Substitutions in a nanobody against Nitrospira TonB

Target, the energy transducer TonB from Nitrospira: MTRKPDYGWLSGVLLPRIEALKQYPMDARLKHAEGRVVVRIVIQEDGQILSATIAKSSGHDILDQAALETIRKASPIMLTQPLEKSQITIQVPLSYQLGR

Starting nanobody, numbered sequentially along the chain: QVQLVETGGGLVQTGGSLRLSCKASGRTSSAFAMGWFRQAPGKERDFVAKIITYDGTATYADSVKGRFTISRDNASNMVYLLMNNLKPEDTAVYYCAASLFYIEGDEGESPFEYWGQGTQVTVSS

In silico complex, binder last:
Amino acid sequence: MTRKPDYGWLSGVLLPRIEALKQYPMDARLKHAEGRVVVRIVIQEDGQILSATIAKSSGHDILDQAALETIRKASPIMLTQPLEKSQITIQVPLSYQLGR
Amino acid sequence: QVQLVETGGGLVQTGGSLRLSCKASGRTSSAFAMGWFRQAPGKERDFVAKIITYDGTATYADSVKGRFTISRDNASNMVYLLMNNLKPEDTAVYYCAASLFYIEGDEGESPFEYWGQGTQVTVSS
């Protein structure tokens, strides 16, 4: 019998932290660059983010790099429940929109 | 807050077809992944299918592979489950679900934090 971990709680911890740390780069704002970056993140049992890579580019290097910086600053994540694995890999979107 | 609303359930004969629809609004309109789960009386909720909204990559439970198709219309924020060749064991309440991020791995079940109220599918023999 296989027990499958439920990670629904993780979005409640991870996404608010990412949003609090996210900063719209001034150069991107001046150029009106907008988009959605998908970052691939490896999180280990203690909440450390072992790696962050671009899974899908926004089409703007400036936004992609800002997203990676935000994810790196988010480490460590304060996990409220056990991962029940040594690490997990997730894809997280970061949206950059002006005036919406 | 956010809502997922399922429609399209009903009674159908064995071998028949049915299409379930799920409308996403609020935060779920920009979900990273959406999926369908089902729960038969007295059983645990089972994964049926999921779709990554930005590229359309779909994953299915083995029990429905080849018979069910998940799809998404990004313009309308609708997710569909086309169910063909239905069997009595497909009888269940079907739930639409959404996640704001995606967990990679061997297992087909991602954590989904938003759930609809469900729609009944009954397959008669």

All structures and binding effects described here are computed rather than measured.

1. What does S30Y + F32A, in CDR1, do to the starting nanobody? Prediction: The modelled interface improves, and this mutant becomes the current lead. Where S30 only grazes target R36, Y30 makes a backbone hydrogen bond to it. A32 keeps the phenylalanine's contact with target P93 but gives up target Q91, which binder Y54 picks up as the nanobody shifts. The smaller side chain may permit this resettling, though the two effects are not separated here.

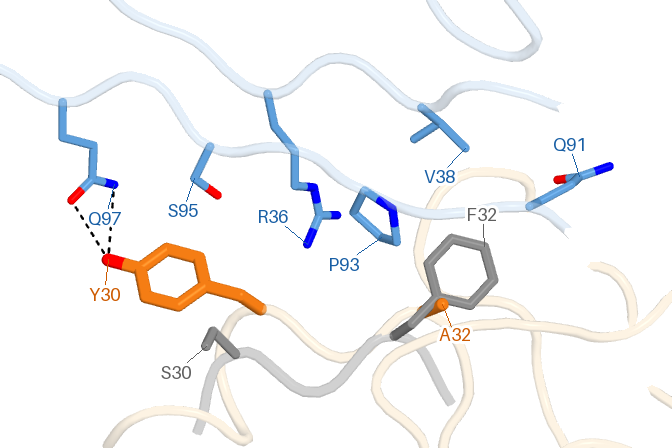
S30Y + F32A near target R36, Q91, P93 and S95, with old side chains gray, new ones orange and target residues blue. Here and below, any dashes link polar atoms that lie close in one sampled model; a bond that most other predictions lack is treated as absent in the text.

2. Does S29N in CDR1 change anything? Prediction: Binding is about as likely as for the current lead, so S29 stays. Serine lies at the fringe of target R36, and asparagine merely brushes target R36 and Q97, apparently adding nothing substantial.

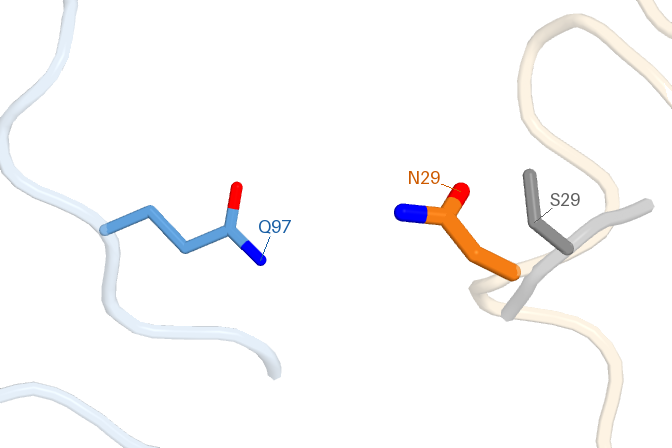
S29N beside target Q97.

3. How does Y54E + L100W + F101L + I103E, spanning CDR2 and CDR3, fare? Prediction: The mutant is far less likely to bind, by the model, and is dropped. In the current lead, Y54 meets target V38 and Q91, while binder L100, F101 and I103 cover a largely hydrophobic target patch including Y7, L10, L15 and I90. The mutant cannot be placed reliably, so its contacts are unknown. Burying glutamates against nonpolar surfaces is one plausible cost.

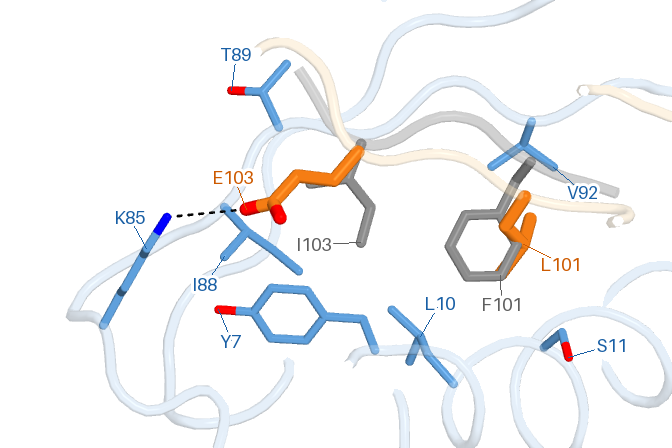
F101L + I103E among target Y7, L10, S11, I88 and V92.

4. What follows from Y102T + I103W in CDR3? Prediction: The modelled interface deteriorates, and neither substitution is kept. T102 preserves the backbone hydrogen bond with target Q91 but lacks the tyrosine's packing against it. W103 adds target I88 to the isoleucine's partners, Y7 and I90. Either the lost ring or the bulky indole could be responsible.

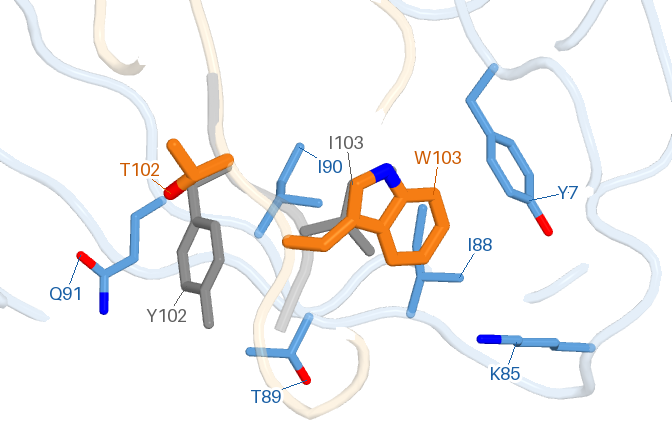
Y102T + I103W near target Y7, I88, I90 and Q91.

5. What is the effect of Y54S in CDR2? Prediction: The model makes binding more likely, and the mutant takes over as the current lead. Serine retains the contact with target V38 and the hydrogen bond to target Q91, and now rests against target A55. Binder S29 and Y30 also gain contacts with target R36, although some CDR3 packing is lost. A short hydroxyl side chain may let this side of the nanobody sit closer.

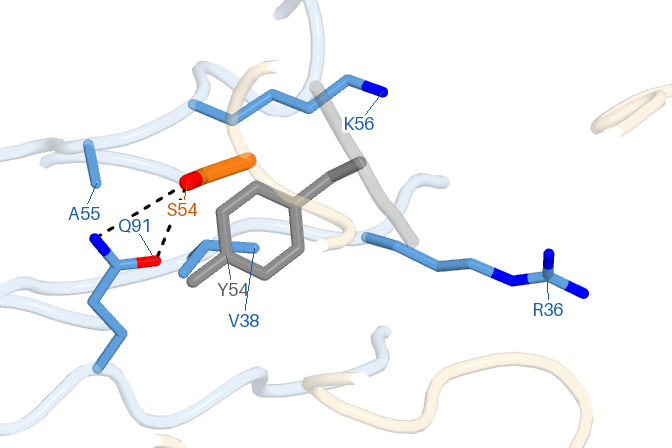
Y54S with target R36, V38, A55, K56 and Q91.

6. How does the interface respond to Y102L in CDR3? Prediction: It deteriorates sharply in the model, so Y102 stays. Like tyrosine, leucine lies against target Q91 and pairs with its backbone, so local contacts do not explain the drop. Elsewhere, binder D106 loses a salt bridge to target K4, possibly reflecting a rearranged loop.

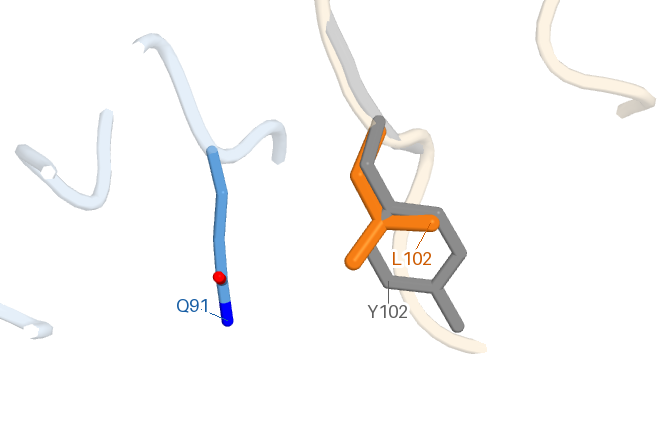
Y102L beside target Q91.

7. What happens with R27K + A32L + S54G + Y102H, across all three CDRs? Prediction: Modelled binding becomes much less likely, and the current lead stands. K27 loses a faint contact with target L15, G54 gives up serine's packing and its hydrogen bond to target Q91, and H102 keeps the tyrosine's contacts. L32 touches more of the target than alanine does, yet binder Y30 comes away from target R36 and L94. Crowding is possible, but no single substitution can be blamed.

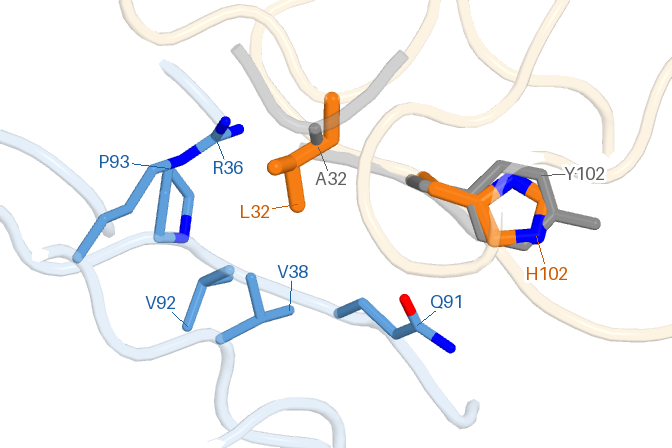
A32L + Y102H near target V38, Q91, V92 and P93.

8. Does T53S in CDR2 make a difference? Prediction: The modelled interface is roughly as good as before, and T53 remains. Threonine only skims target V38 and K56, and serine only the latter. The methyl group seems to matter little here, despite some contact changes elsewhere.

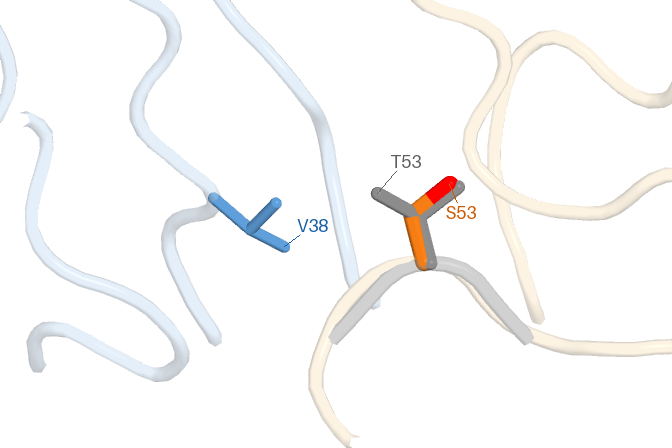
T53S beside target V38.

9. What comes of Y30S in CDR1? Prediction: This mutant is less likely to bind, by the model, and is set aside. Tyrosine spreads across target R36, P93, L94 and S95, a surface serine hardly reaches. Binder R72 also ends up near target R36, pairing like charges. This lone reversion suggests that a large side chain is useful at position 30.

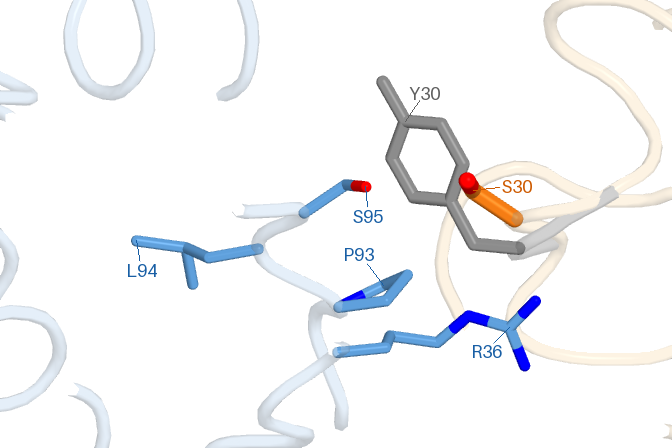
Y30S with target R36, P93, L94 and S95.

10. How does E104D + G108L in CDR3 compare with the current lead? Prediction: The modelled interface deteriorates severely, and both substitutions are discarded. E104 forms a salt bridge with target R40, a backbone hydrogen bond with target T89 and a hydrogen bond to target Q91, while G108 skirts target K4, P5 and Y7. No dependable arrangement emerges for the mutant. Aspartate may be too short, or the loop may need glycine's flexibility.

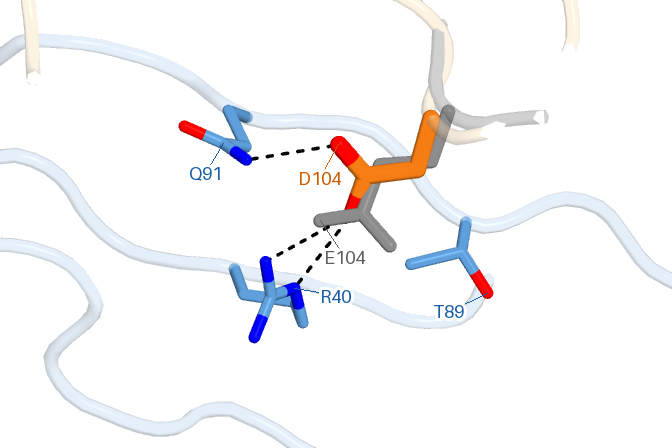
E104D with target R40, T89 and Q91.

11. What does Y30G + E107T, in CDR1 and CDR3, do? Prediction: By the model, binding is far less likely, and the pair is not kept. Glycine removes the ring that covers target R36 and P93 to S95. T107 trades glutamate's contacts with target Y7, K85, I88 and T89 for a hydrogen bond to target K4. Loosening two loops together probably compounds the cost.

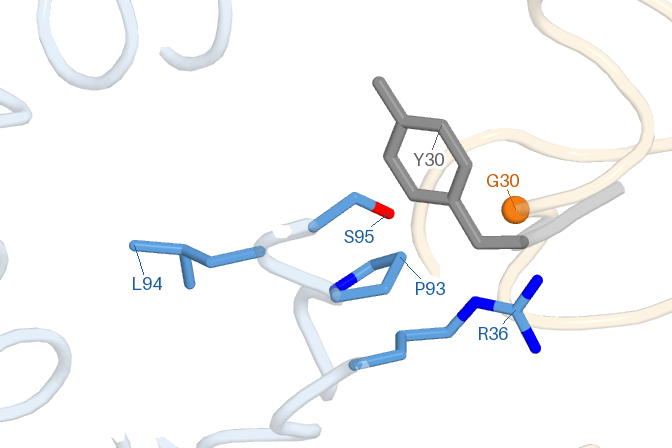
Y30G with target R36, P93, L94 and S95.

12. How does F101I in CDR3 fare? Prediction: The modelled interface improves, making this the current lead. Both side chains contact target L10 and S11, but isoleucine leans on target L15 where phenylalanine meets target I90. Binder P111 also gains packing against target Y7. A compact, branched hydrophobe may fit the target helix better.

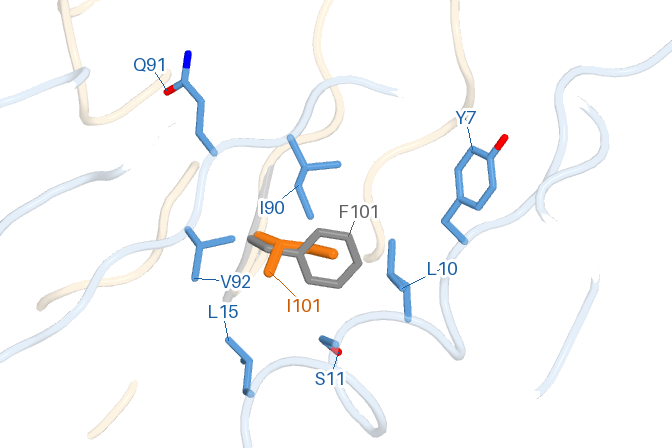
F101I among target Y7, L10, S11, L15 and I90.

13. What results from Y30S + E107T + P111L + E113Q, in CDR1 and CDR3? Prediction: The model finds binding less likely, so the current lead is unchanged. S30 again loses the tyrosine's packing, T107 leaves target K85 and I88, and L111 leaves target Y7 and G8. Q113 moves onto those last two, giving up glutamate's hydrogen bond to target S11. Y30S is unfavorable alone and probably contributes.

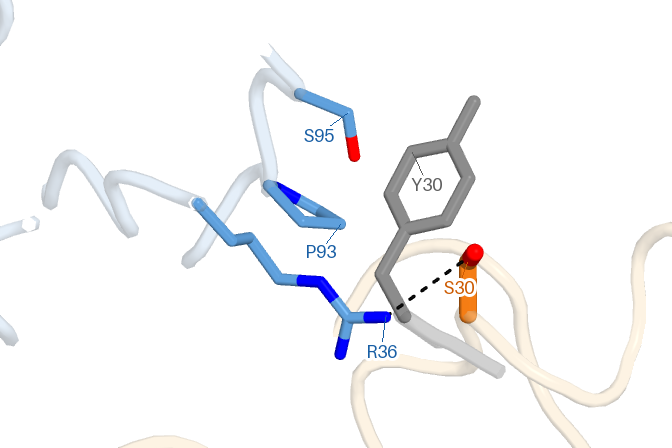
Y30S near target R36, P93 and S95.

14. What is the effect of Y102D in CDR3? Prediction: The modelled interface deteriorates, and the mutant is passed over. Aspartate holds the backbone hydrogen bond with target Q91 but loses the packing against it, while hydrogen bonds to target R36 are reshuffled. Lost packing may contribute, but it cannot be the whole story at this position, since leucine keeps it and fares poorly too.

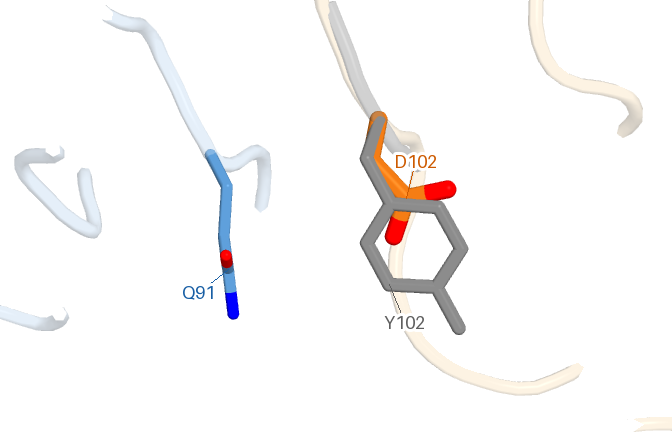
Y102D beside target Q91.

15. What happens with A31I + Y102D + P111L + F112Y, in CDR1 and CDR3? Prediction: The mutant is more likely to bind, by the model, and becomes the current lead. The nanobody shifts, and I31, replacing an alanine that just reaches target P93, makes a backbone hydrogen bond to target R36. Binder T53 also bonds to that arginine, and binder S29 to target S95. D102 keeps only its backbone bond with target Q91, L111 retains target Y7 but not G8, and neither residue at binder position 112 makes lasting contact. Since Y102D alone is unfavorable, its companions apparently offset or alter its effect.

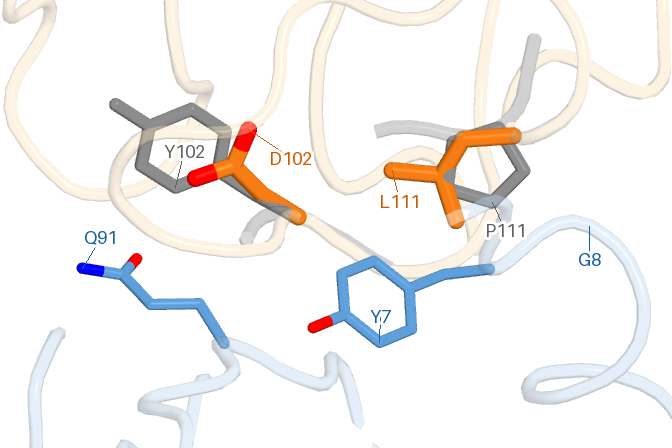
Y102D + P111L near target Y7, G8 and Q91.

16. How does Y30R in CDR1 compare? Prediction: The modelled likelihood of binding holds about level, and Y30 stays. Arginine exchanges the tyrosine's packing against target S95 for a salt bridge with target E19, seemingly an even trade.

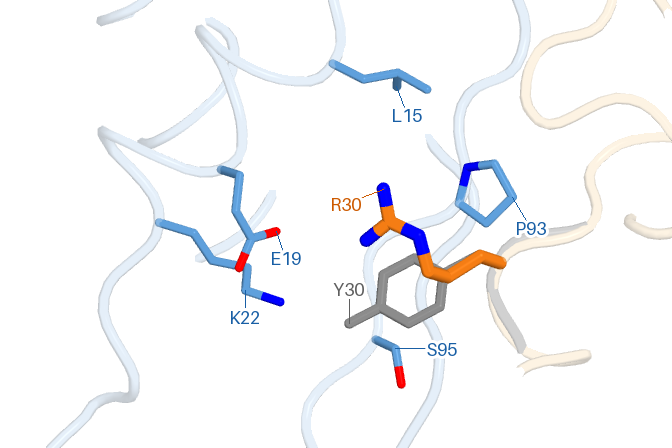
Y30R with target L15, E19, K22, P93 and S95.

The best design overall carries S30Y + A31I + F32A + Y54S + F101I + Y102D + P111L + F112Y. Its interface is modelled with confidence, and it is predicted to be far more likely to bind than the starting nanobody.

Final sequence: QVQLVETGGGLVQTGGSLRLSCKASGRTSYIAAMGWFRQAPGKERDFVAKIITSDGTATYADSVKGRFTISRDNASNMVYLLMNNLKPEDTAVYYCAASLIDIEGDEGESLYEYWGQGTQVTVSS

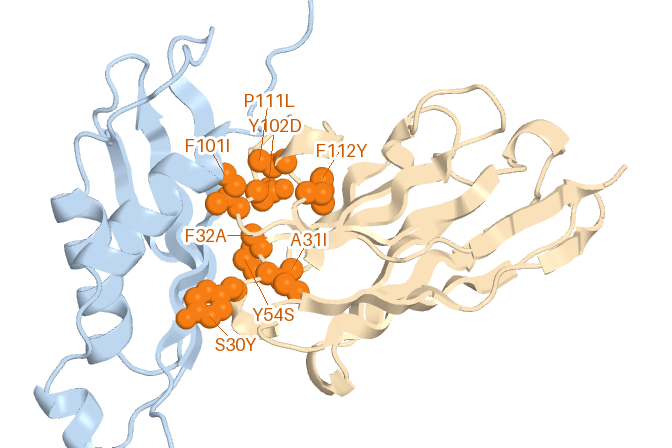
The whole final complex, with the target pale blue, the binder pale orange and side chains that differ from the start as orange spheres.

The predictions favor a CDR3 that pairs its backbone, at positions 102 and 104, with target strand residues Q91 and T89. Alongside, the binder's aliphatic L100, I101, I103 and L111 cover the target's Y7, L10, L15, I88 and I90. Binder E104 and G108 are best retained, although they are only changed together. Position 102 depends on context: tyrosine beats both single replacements, and aspartate is carried forward only with accompanying substitutions.

In CDR1 and CDR2, the model favors hydrogen bonds to target R36 from binder positions 29, 31 and 53, a large side chain such as tyrosine or arginine at 30, serine at 54 against target V38 and A55, and probably a small residue at 32 beside target P93. It advises against shrinking binder position 30 to serine or glycine and, more tentatively, against putting acidic side chains on the target's hydrophobic surfaces.